Designing a minibinder against a Hamiltonella type III secretion protein

The target is a putative type III secretion system apparatus protein from Hamiltonella.

Target sequence: MTLVRLLNLKKNREQTLRRCISGSIKTQENLKWQTEGCRIKREQICEQLKKLTHWQGVLEANEFAEHKELFHSFYEQEREQLSKRNEFLMQLKQVEKKLQELQLLLKLNLIKQEKLRILIKDESNSY

Starting minibinder: MSFSFPISSGSAKEILEIMEELRKEMLEIIDLIEKTDDEEELDKYEQEFDEVFDILEELNRQLKS

Predicted complex (target, then binder):
Amino acid sequence: MTLVRLLNLKKNREQTLRRCISGSIKTQENLKWQTEGCRIKREQICEQLKKLTHWQGVLEANEFAEHKELFHSFYEQEREQLSKRNEFLMQLKQVEKKLQELQLLLKLNLIKQEKLRILIKDESNSY
Amino acid sequence: MSFSFPISSGSAKEILEIMEELRKEMLEIIDLIEKTDDEEELDKYEQEFDEVFDILEELNRQLKS
């Protein structure tokens, strides 16, 4: 009876660990998706810079001023996306480490459950 | 005012060719901007891009004077 109660506590812990692992996997997938989104946006910003750099003929003075203003706006956007990408990559490393720790804890919990099932079976057979 | 200064690269055609070469350099710098993962390198490339564009603007002024 006491061993059965302990086994049930381990099963409850297993369910908690499995939910945490599932949540961490979902967070990991979301961070990978957001990192790729930053890469795509950086590519799009640089394509706009290239289009702006492919002017035809000779620019008038007001056109030079307009181009410079647009270049600086694209610099701000590119810096923002690089900063976001680096932040998401740092968070991704933290989630991957947490996921490895949770998976180890789950493995150890399952080993303890199997040992308890053997002990419960042996106790039952001694009668 | 009867003395003309020698212009080592002074024809309008030569100025336009230099401007086109600088524009190609700007395009090469954009490729570096896209590929860098380092914020300090990004700042340096954007500064180089601005410097090349400023030179282009100055050459354009010379072309129109």
């Amino acid at each position: 009876m006491t061993l059965v109660r302990l086994l049930n506590l381990k099963k409850n812990r297993e369910q908690t660990l499995r939910r945490c692992i599932s949540g961490s996997i979902k967070t990991q997938e979301n961070l990978k998706w957001q990192t790729e989104g930053c890469r795509i946006k950086r590519e799009q910003i640089c394509e706009q810079l290239k289009k702006l750099t492919h002017w035809q003929g000779v620019l008038e003075a007001n056109e030079f001023a307009e181009h410079k203003e647009l270049f600086h706006s694209f610099y701000e956007q590119e810096r923002e996306q690089l900063s976001k990408r680096n932040e998401f990559l740092m968070q991704l490393k933290q989630v991957e480490k947490k996921l490895q720790e949770l998976q180890l804890l789950l493995k150890l919990n399952l080993i303890k459950q199997e040992k308890l099932r053997i002990l419960i079976k042996d106790e039952s057979n001694s009668y | 005012m009867s003395f003309s200064f020698p212009i080592s690269s002074g024809s309008a055609k030569e100025i336009l060719e230099i401007m086109e070469e600088l524009r190609k350099e700007m395009l090469e710098i954009i490729d570096l901007i896209e590929k860098t993962d380092d914020e300090e390198e990004l700042d340096k490339y954007e500064q180089e891009f601005d410097e090349v564009f400023d030179i282009l603007e100055e050459l354009n002024r010379q072309l129109k004077s």

All structures and outcomes here are computed, and none comes from a laboratory measurement.

Under R23K, the interface with the target is predicted to become stronger than in the starting design. Arg23, in the binder's first helix, rests against the target's Thr53 and Trp55. Lysine gives up Thr53, stays against Trp55 and adds a hydrogen bond to its backbone, while the binder's Asn60 and Lys64 gain contact with the target's Val58. Lysine probably places its polar tip better while keeping a hydrocarbon stem beside the ring. R23K is carried forward.

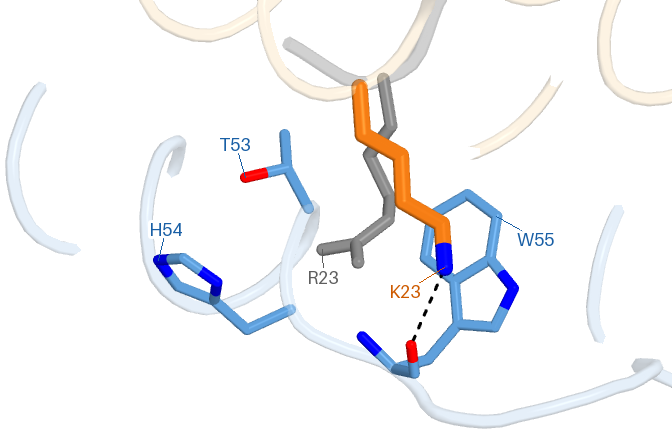
R23K near the target's Thr53, His54 and Trp55, with the old side chain in gray, the new one in orange and target residues in blue. Each close-up shows one of several predicted models, with close polar atoms joined by dashes; a bond that most other predictions lack is treated as absent in the text.

L42I leaves the design a much weaker binder in the prediction. Leu42, in the binder's second helix, lies against the target's Glu78, Arg79 and Leu82, whereas isoleucine keeps only Leu82. The binder's Asp37 gains a salt bridge to the target's Arg42, but its Glu34 loses a backbone hydrogen bond there, and its Glu46 ends up near the like charge of the target's Glu78. Isoleucine branches closer to the backbone, so shape seems to matter as well as hydrophobicity. Leu42 stays.

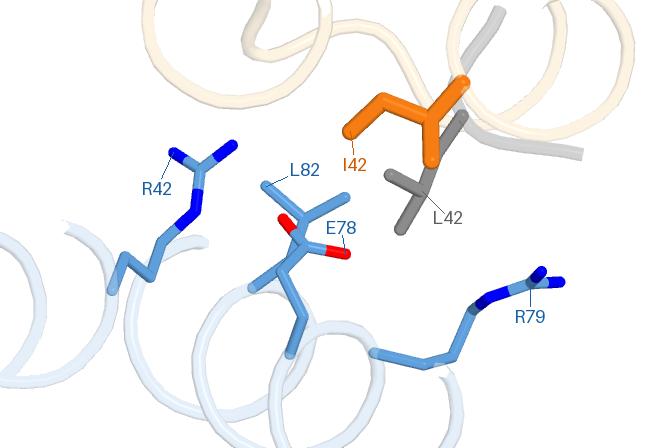
L42I with the target's Arg42, Glu78, Arg79 and Leu82.

The variant D37G is expected to come out ahead of the best design so far. Asp37, in the loop between the binder's helices, forms a salt bridge with the target's Arg85. Glycine trades this for a backbone hydrogen bond to the target's Asn86. Having no side chain, it can adopt backbone angles that other residues resist, which may let the loop settle better. D37G is kept.

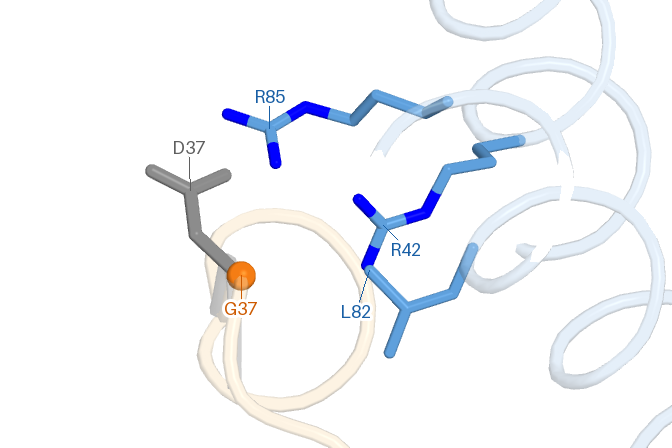
D37G with the target's Arg42, Leu82 and Arg85.

Computationally, the binder carrying I30Y binds far less favorably than the best design so far. Ile30, in the first helix, touches the target's Cys46, Leu49 and Lys50. Tyrosine leaves Lys50 and extends to the target's Ile45 and Tyr75. Some packing is gained elsewhere, but the binder's Met26, Asp31 and Phe53 lose their respective contacts with the target's Thr53, Lys50 and Trp55. The ring is probably too bulky and unseats its neighbors, and it is discarded.

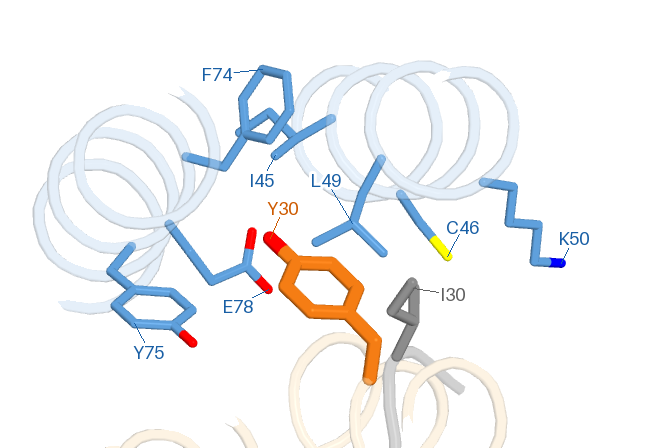
I30Y among target residues including Ile45, Cys46, Leu49, Lys50 and Tyr75.

With L42N, the modelled interface becomes weaker. Asparagine keeps the target's Leu82 and forms a hydrogen bond to Glu78, but loses leucine's packing against Glu78 and Arg79. The binder's Glu46 gains packing on the target's Arg79 but again approaches its Glu78. Both replacements suggest that this site prefers leucine's fit along the stems of those charged side chains, so leucine remains.

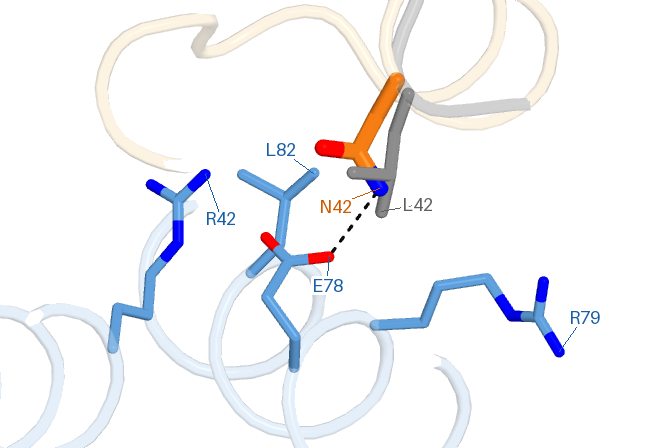
L42N with the target's Arg42, Glu78, Arg79 and Leu82.

K23L makes the design a far weaker predicted binder. Leucine cannot supply the side-chain hydrogen bond that the binder's Lys23 makes to the backbone of the target's Trp55. The variant has no reliable docked arrangement, so its contacts cannot be read, though a long side chain with a polar end appears important here. Lys23 is retained.

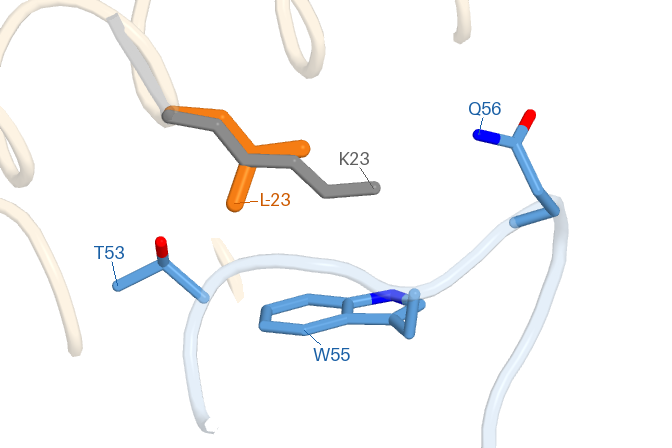
K23L laid onto the earlier design's pose, with the target's Thr53, Trp55 and Gln56.

If D54S is tested, it is predicted to come out level with the best design so far. Asp54, in the second helix, forms a salt bridge with the target's Lys68, and serine makes no lasting contact. The ion pair apparently adds little, as often happens when water competes for the charges. The variant is not adopted.

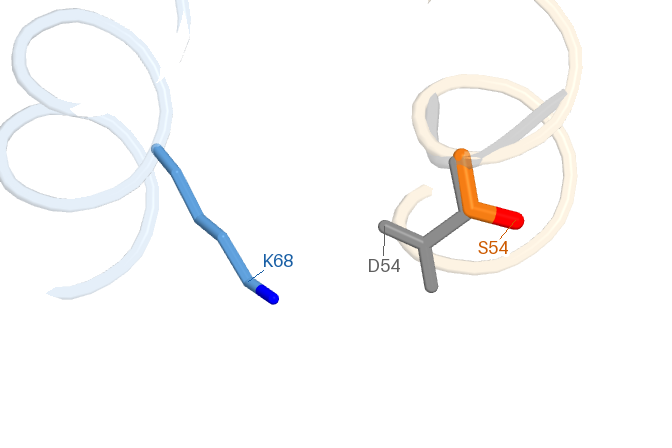
D54S with the target's Lys68.

In the computation, the binder carrying D43N+F53Q binds much less favorably than the best design so far. Both positions lie in the second helix. At 43, a salt bridge to the target's Arg79 becomes a hydrogen bond. At 53, phenylalanine nestles among the target's Trp55, Phe64, His67, Lys68 and Phe71, while glutamine keeps only Phe64 and Lys68. New salt bridges from the binder's Glu39 and Glu57 do not compensate. Losing a ring from this aromatic cluster is a plausible cause, but the replacements are not tested separately. Both are dropped.

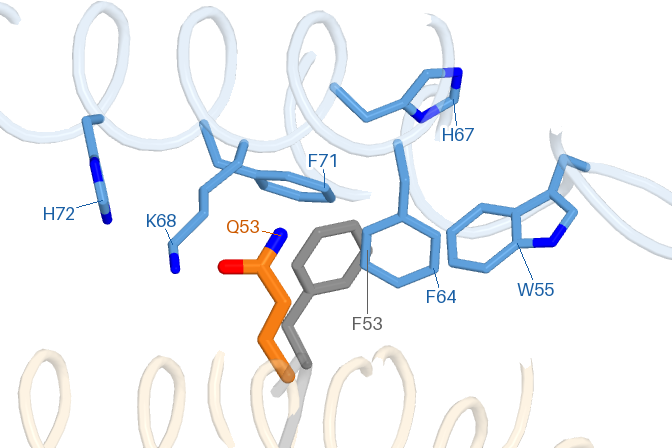
F53Q with the target's Trp55, Phe64, His67, Lys68, Phe71 and His72.

Under E46I, the interface is expected to become stronger. Glu46, in the second helix, lies against the target's Tyr75 and forms a salt bridge with its Arg79. Isoleucine packs against both. A nonpolar side chain probably suits the ring and the arginine stem, and it removes a negative charge from the neighborhood of the target's Glu78. E46I is carried forward.

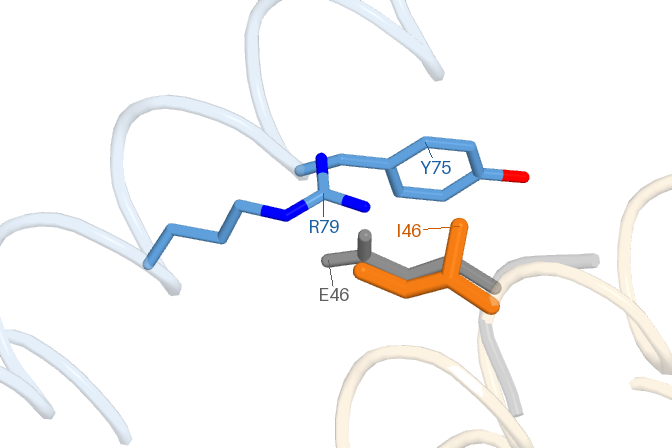
E46I with the target's Tyr75 and Arg79.

L56I leaves the design about as good a binder, by prediction. Leu56, in the second helix, touches the target's Trp55. Isoleucine also reaches the target's Phe64, and the binder's Glu57 pairs with the target's Lys68. These additions bring no clear benefit, and Leu56 stays.

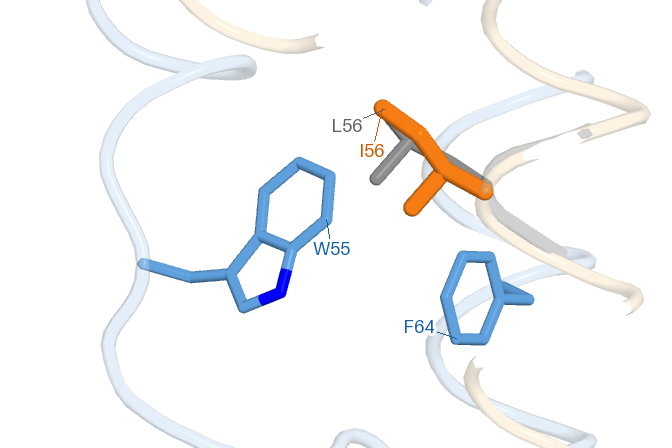
L56I with the target's Trp55 and Phe64.

The variant I15A should, according to the model, come out even with the best design so far. Neither side chain at this first-helix position holds a contact with the target, which probably explains the tolerance. Contacts shift elsewhere, with the binder's Phe53 leaving the target's Trp55 and its Leu16 reaching the target's Gly57. The replacement is not kept.

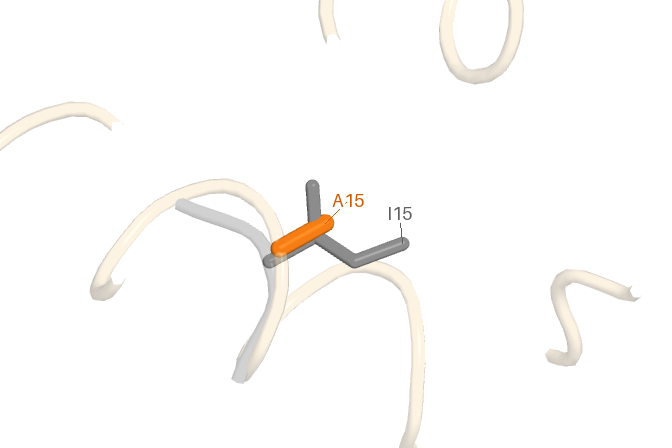
I15A, with no target residue close enough to be drawn.

Computationally, the binder carrying D50E binds comparably to the best design so far. Asp50, in the second helix, forms hydrogen bonds with the target's His72 and Tyr75 and rests against the latter. The longer glutamate keeps the His72 bond and the packing but loses the bond to Tyr75, which seems dispensable. Asp50 remains.

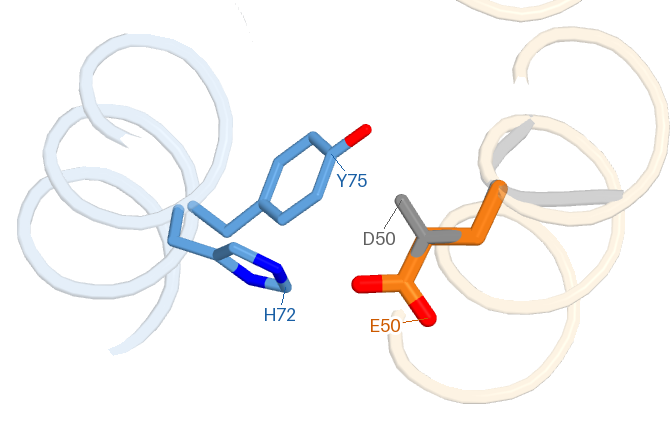
D50E with the target's His72 and Tyr75.

With E39N, the predicted interface becomes neither stronger nor weaker. Glu39, early in the second helix, leans on the target's Leu82, while the shorter asparagine only grazes Leu82, Ser83 and Asn86. This contact appears to carry little weight, and the variant is set aside.

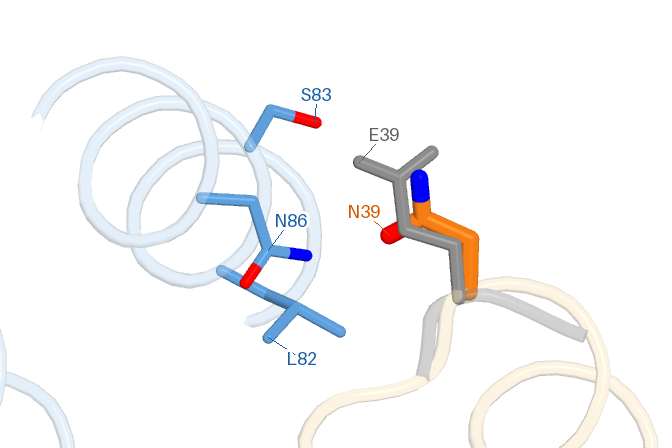
E39N with the target's Leu82, Ser83 and Asn86.

D50N yields an equally good binder in the model. Asparagine keeps the hydrogen bond and packing with the target's Tyr75 but loses the bond to His72. Taken with D50E, this suggests that neither the charge nor either hydrogen bond alone is essential. The design keeps Asp50.

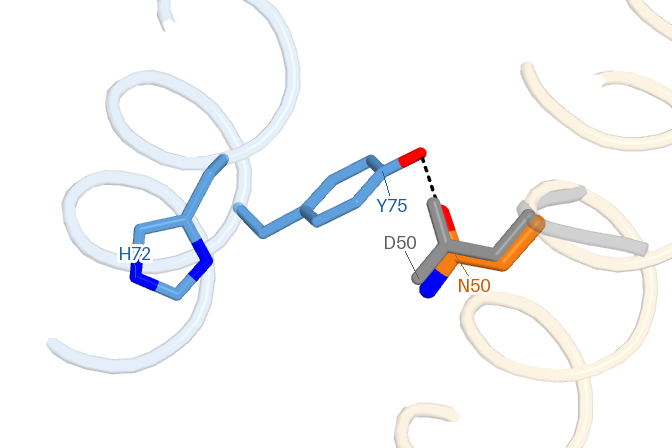
D50N with the target's His72 and Tyr75.

If D31N is tested, it is expected to come out level with the best design so far. The salt bridge from Asp31, in the first helix, to the target's Lys50 becomes a hydrogen bond. A neutral polar partner seems sufficient for this lysine, but offers no gain, so Asp31 stays.

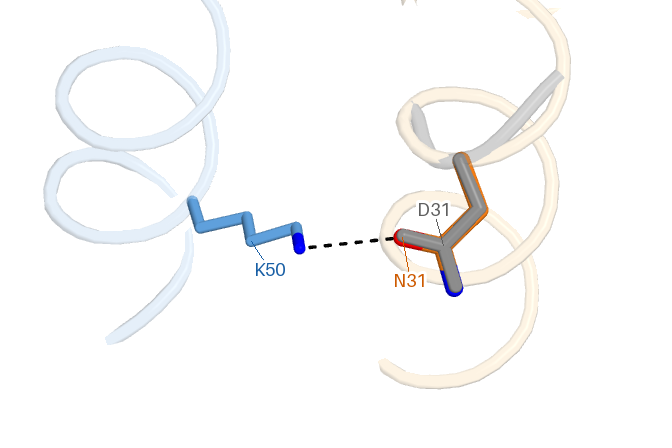
D31N with the target's Lys50.

The binder carrying I30A+F49H is computed to bind more favorably than the best design so far. Alanine at 30 keeps the target's Leu49 and Lys50 and gives up Cys46. Histidine at 49, in the second helix, preserves phenylalanine's packing on the target's Phe71 and Tyr75 and adds a hydrogen bond to Tyr75. The binder's Asp50 gains a salt bridge to the target's Lys68 and now bonds to Tyr75 through a backbone contact, while the binder's Leu56 leaves the target's Trp55. Less bulk at 30 and a polar ring at 49 may both help, but their contributions cannot be separated. Both are carried forward.

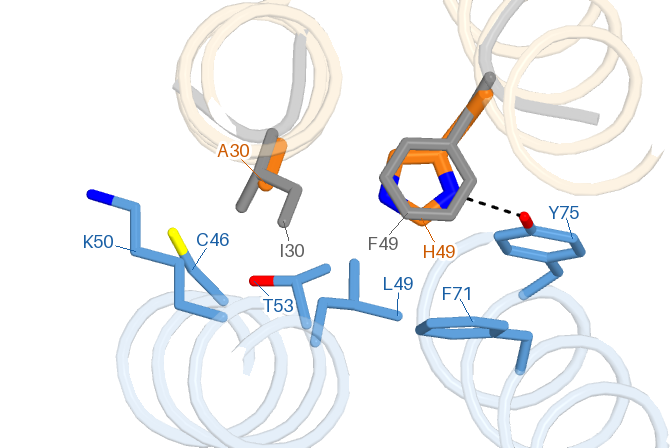
I30A+F49H with the target's Cys46, Leu49, Lys50, Thr53, Phe71 and Tyr75.

Under K23L, now made in this updated design, the interface is predicted to become much weaker. The lysine that bonds to the backbone of the target's Trp55 is gone, and again no dependable pose emerges. The intervening replacements do not seem to relieve the need for a polar tip, and Lys23 stays.

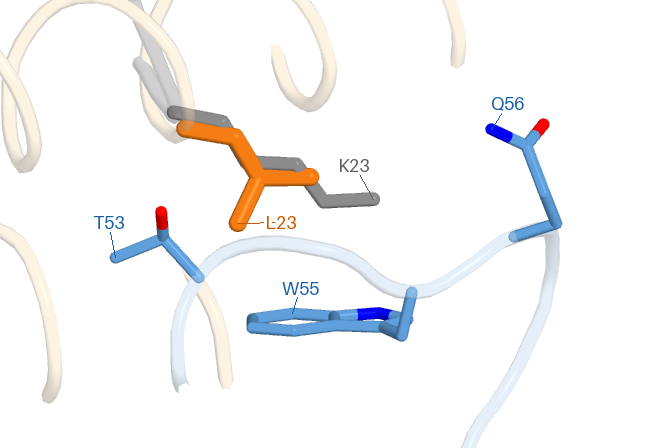
K23L laid onto the earlier design's pose, beside the target's Thr53, Trp55 and Gln56.

E20M leaves the design a far weaker binder in the prediction. Glu20, in the first helix, only brushes the target's Trp55, and methionine makes no persistent contact. The contacts do not explain so large a loss. Glu20 is retained.

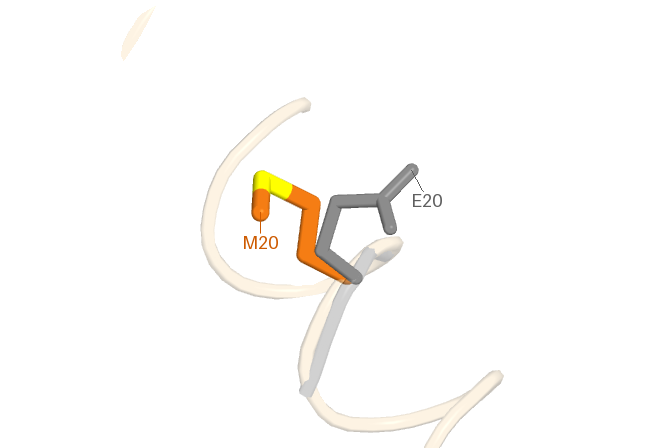
E20M with the old binder laid onto the new pose and no target residue close enough to be drawn.

The variant D50E, made in this updated design, is expected to come out even with the best design so far. Glutamate keeps the hydrogen bond to the target's His72 and the packing on Tyr75, but loses the Lys68 salt bridge and the backbone hydrogen bond involving Tyr75. Position 50 again appears tolerant, and aspartate remains.

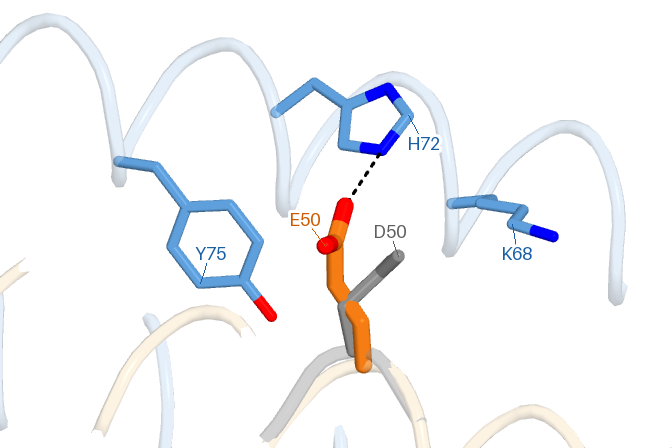
D50E with the target's Lys68, His72 and Tyr75.

The best design overall carries R23K+I30A+D37G+E46I+F49H. It is predicted to bind far better than the starting design, with a confidently modelled interface.

Final minibinder: MSFSFPISSGSAKEILEIMEELKKEMLEIADLIEKTGDEEELDKYIQEHDEVFDILEELNRQLKS

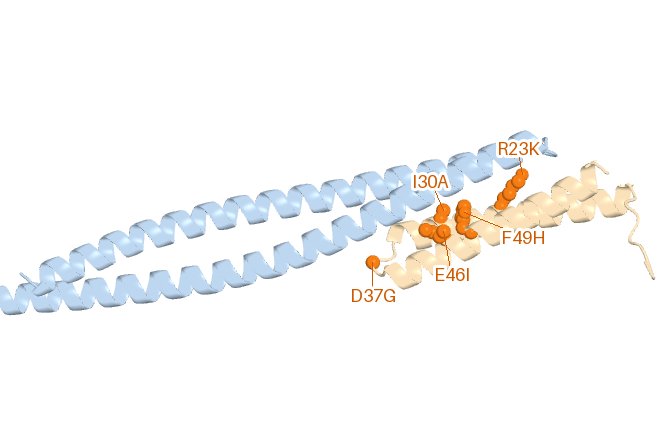
The final complex, with the target in pale blue, the binder in pale orange and side chains that differ from the start as orange spheres.

Against this target, the predictions favor close packing supported by well-placed hydrogen bonds. They prefer lysine at binder position 23 beside the target's Trp55, leucine at 42 across the target's Glu78, Arg79 and Leu82, isoleucine at 46 against the target's Tyr75 and Arg79, and glycine in the binder's loop at 37. Alanine at 30 and histidine at 49 are favored as a pair. The binder's Phe53 is probably worth keeping in the target's aromatic cluster, although it is only tested together with Asp43.

The predictions disfavor leucine at binder position 23, a bulky ring at 30, isoleucine or asparagine at 42, the D43N+F53Q combination and, for unclear reasons, methionine at 20. Binder positions 15, 31, 39, 50, 54 and 56 tolerate the replacements tried. Salt bridges deserve no automatic protection: those from 31, 50 and 54 can each go with little predicted effect, and those from 37 and 46 give way to replacements that the predictions prefer.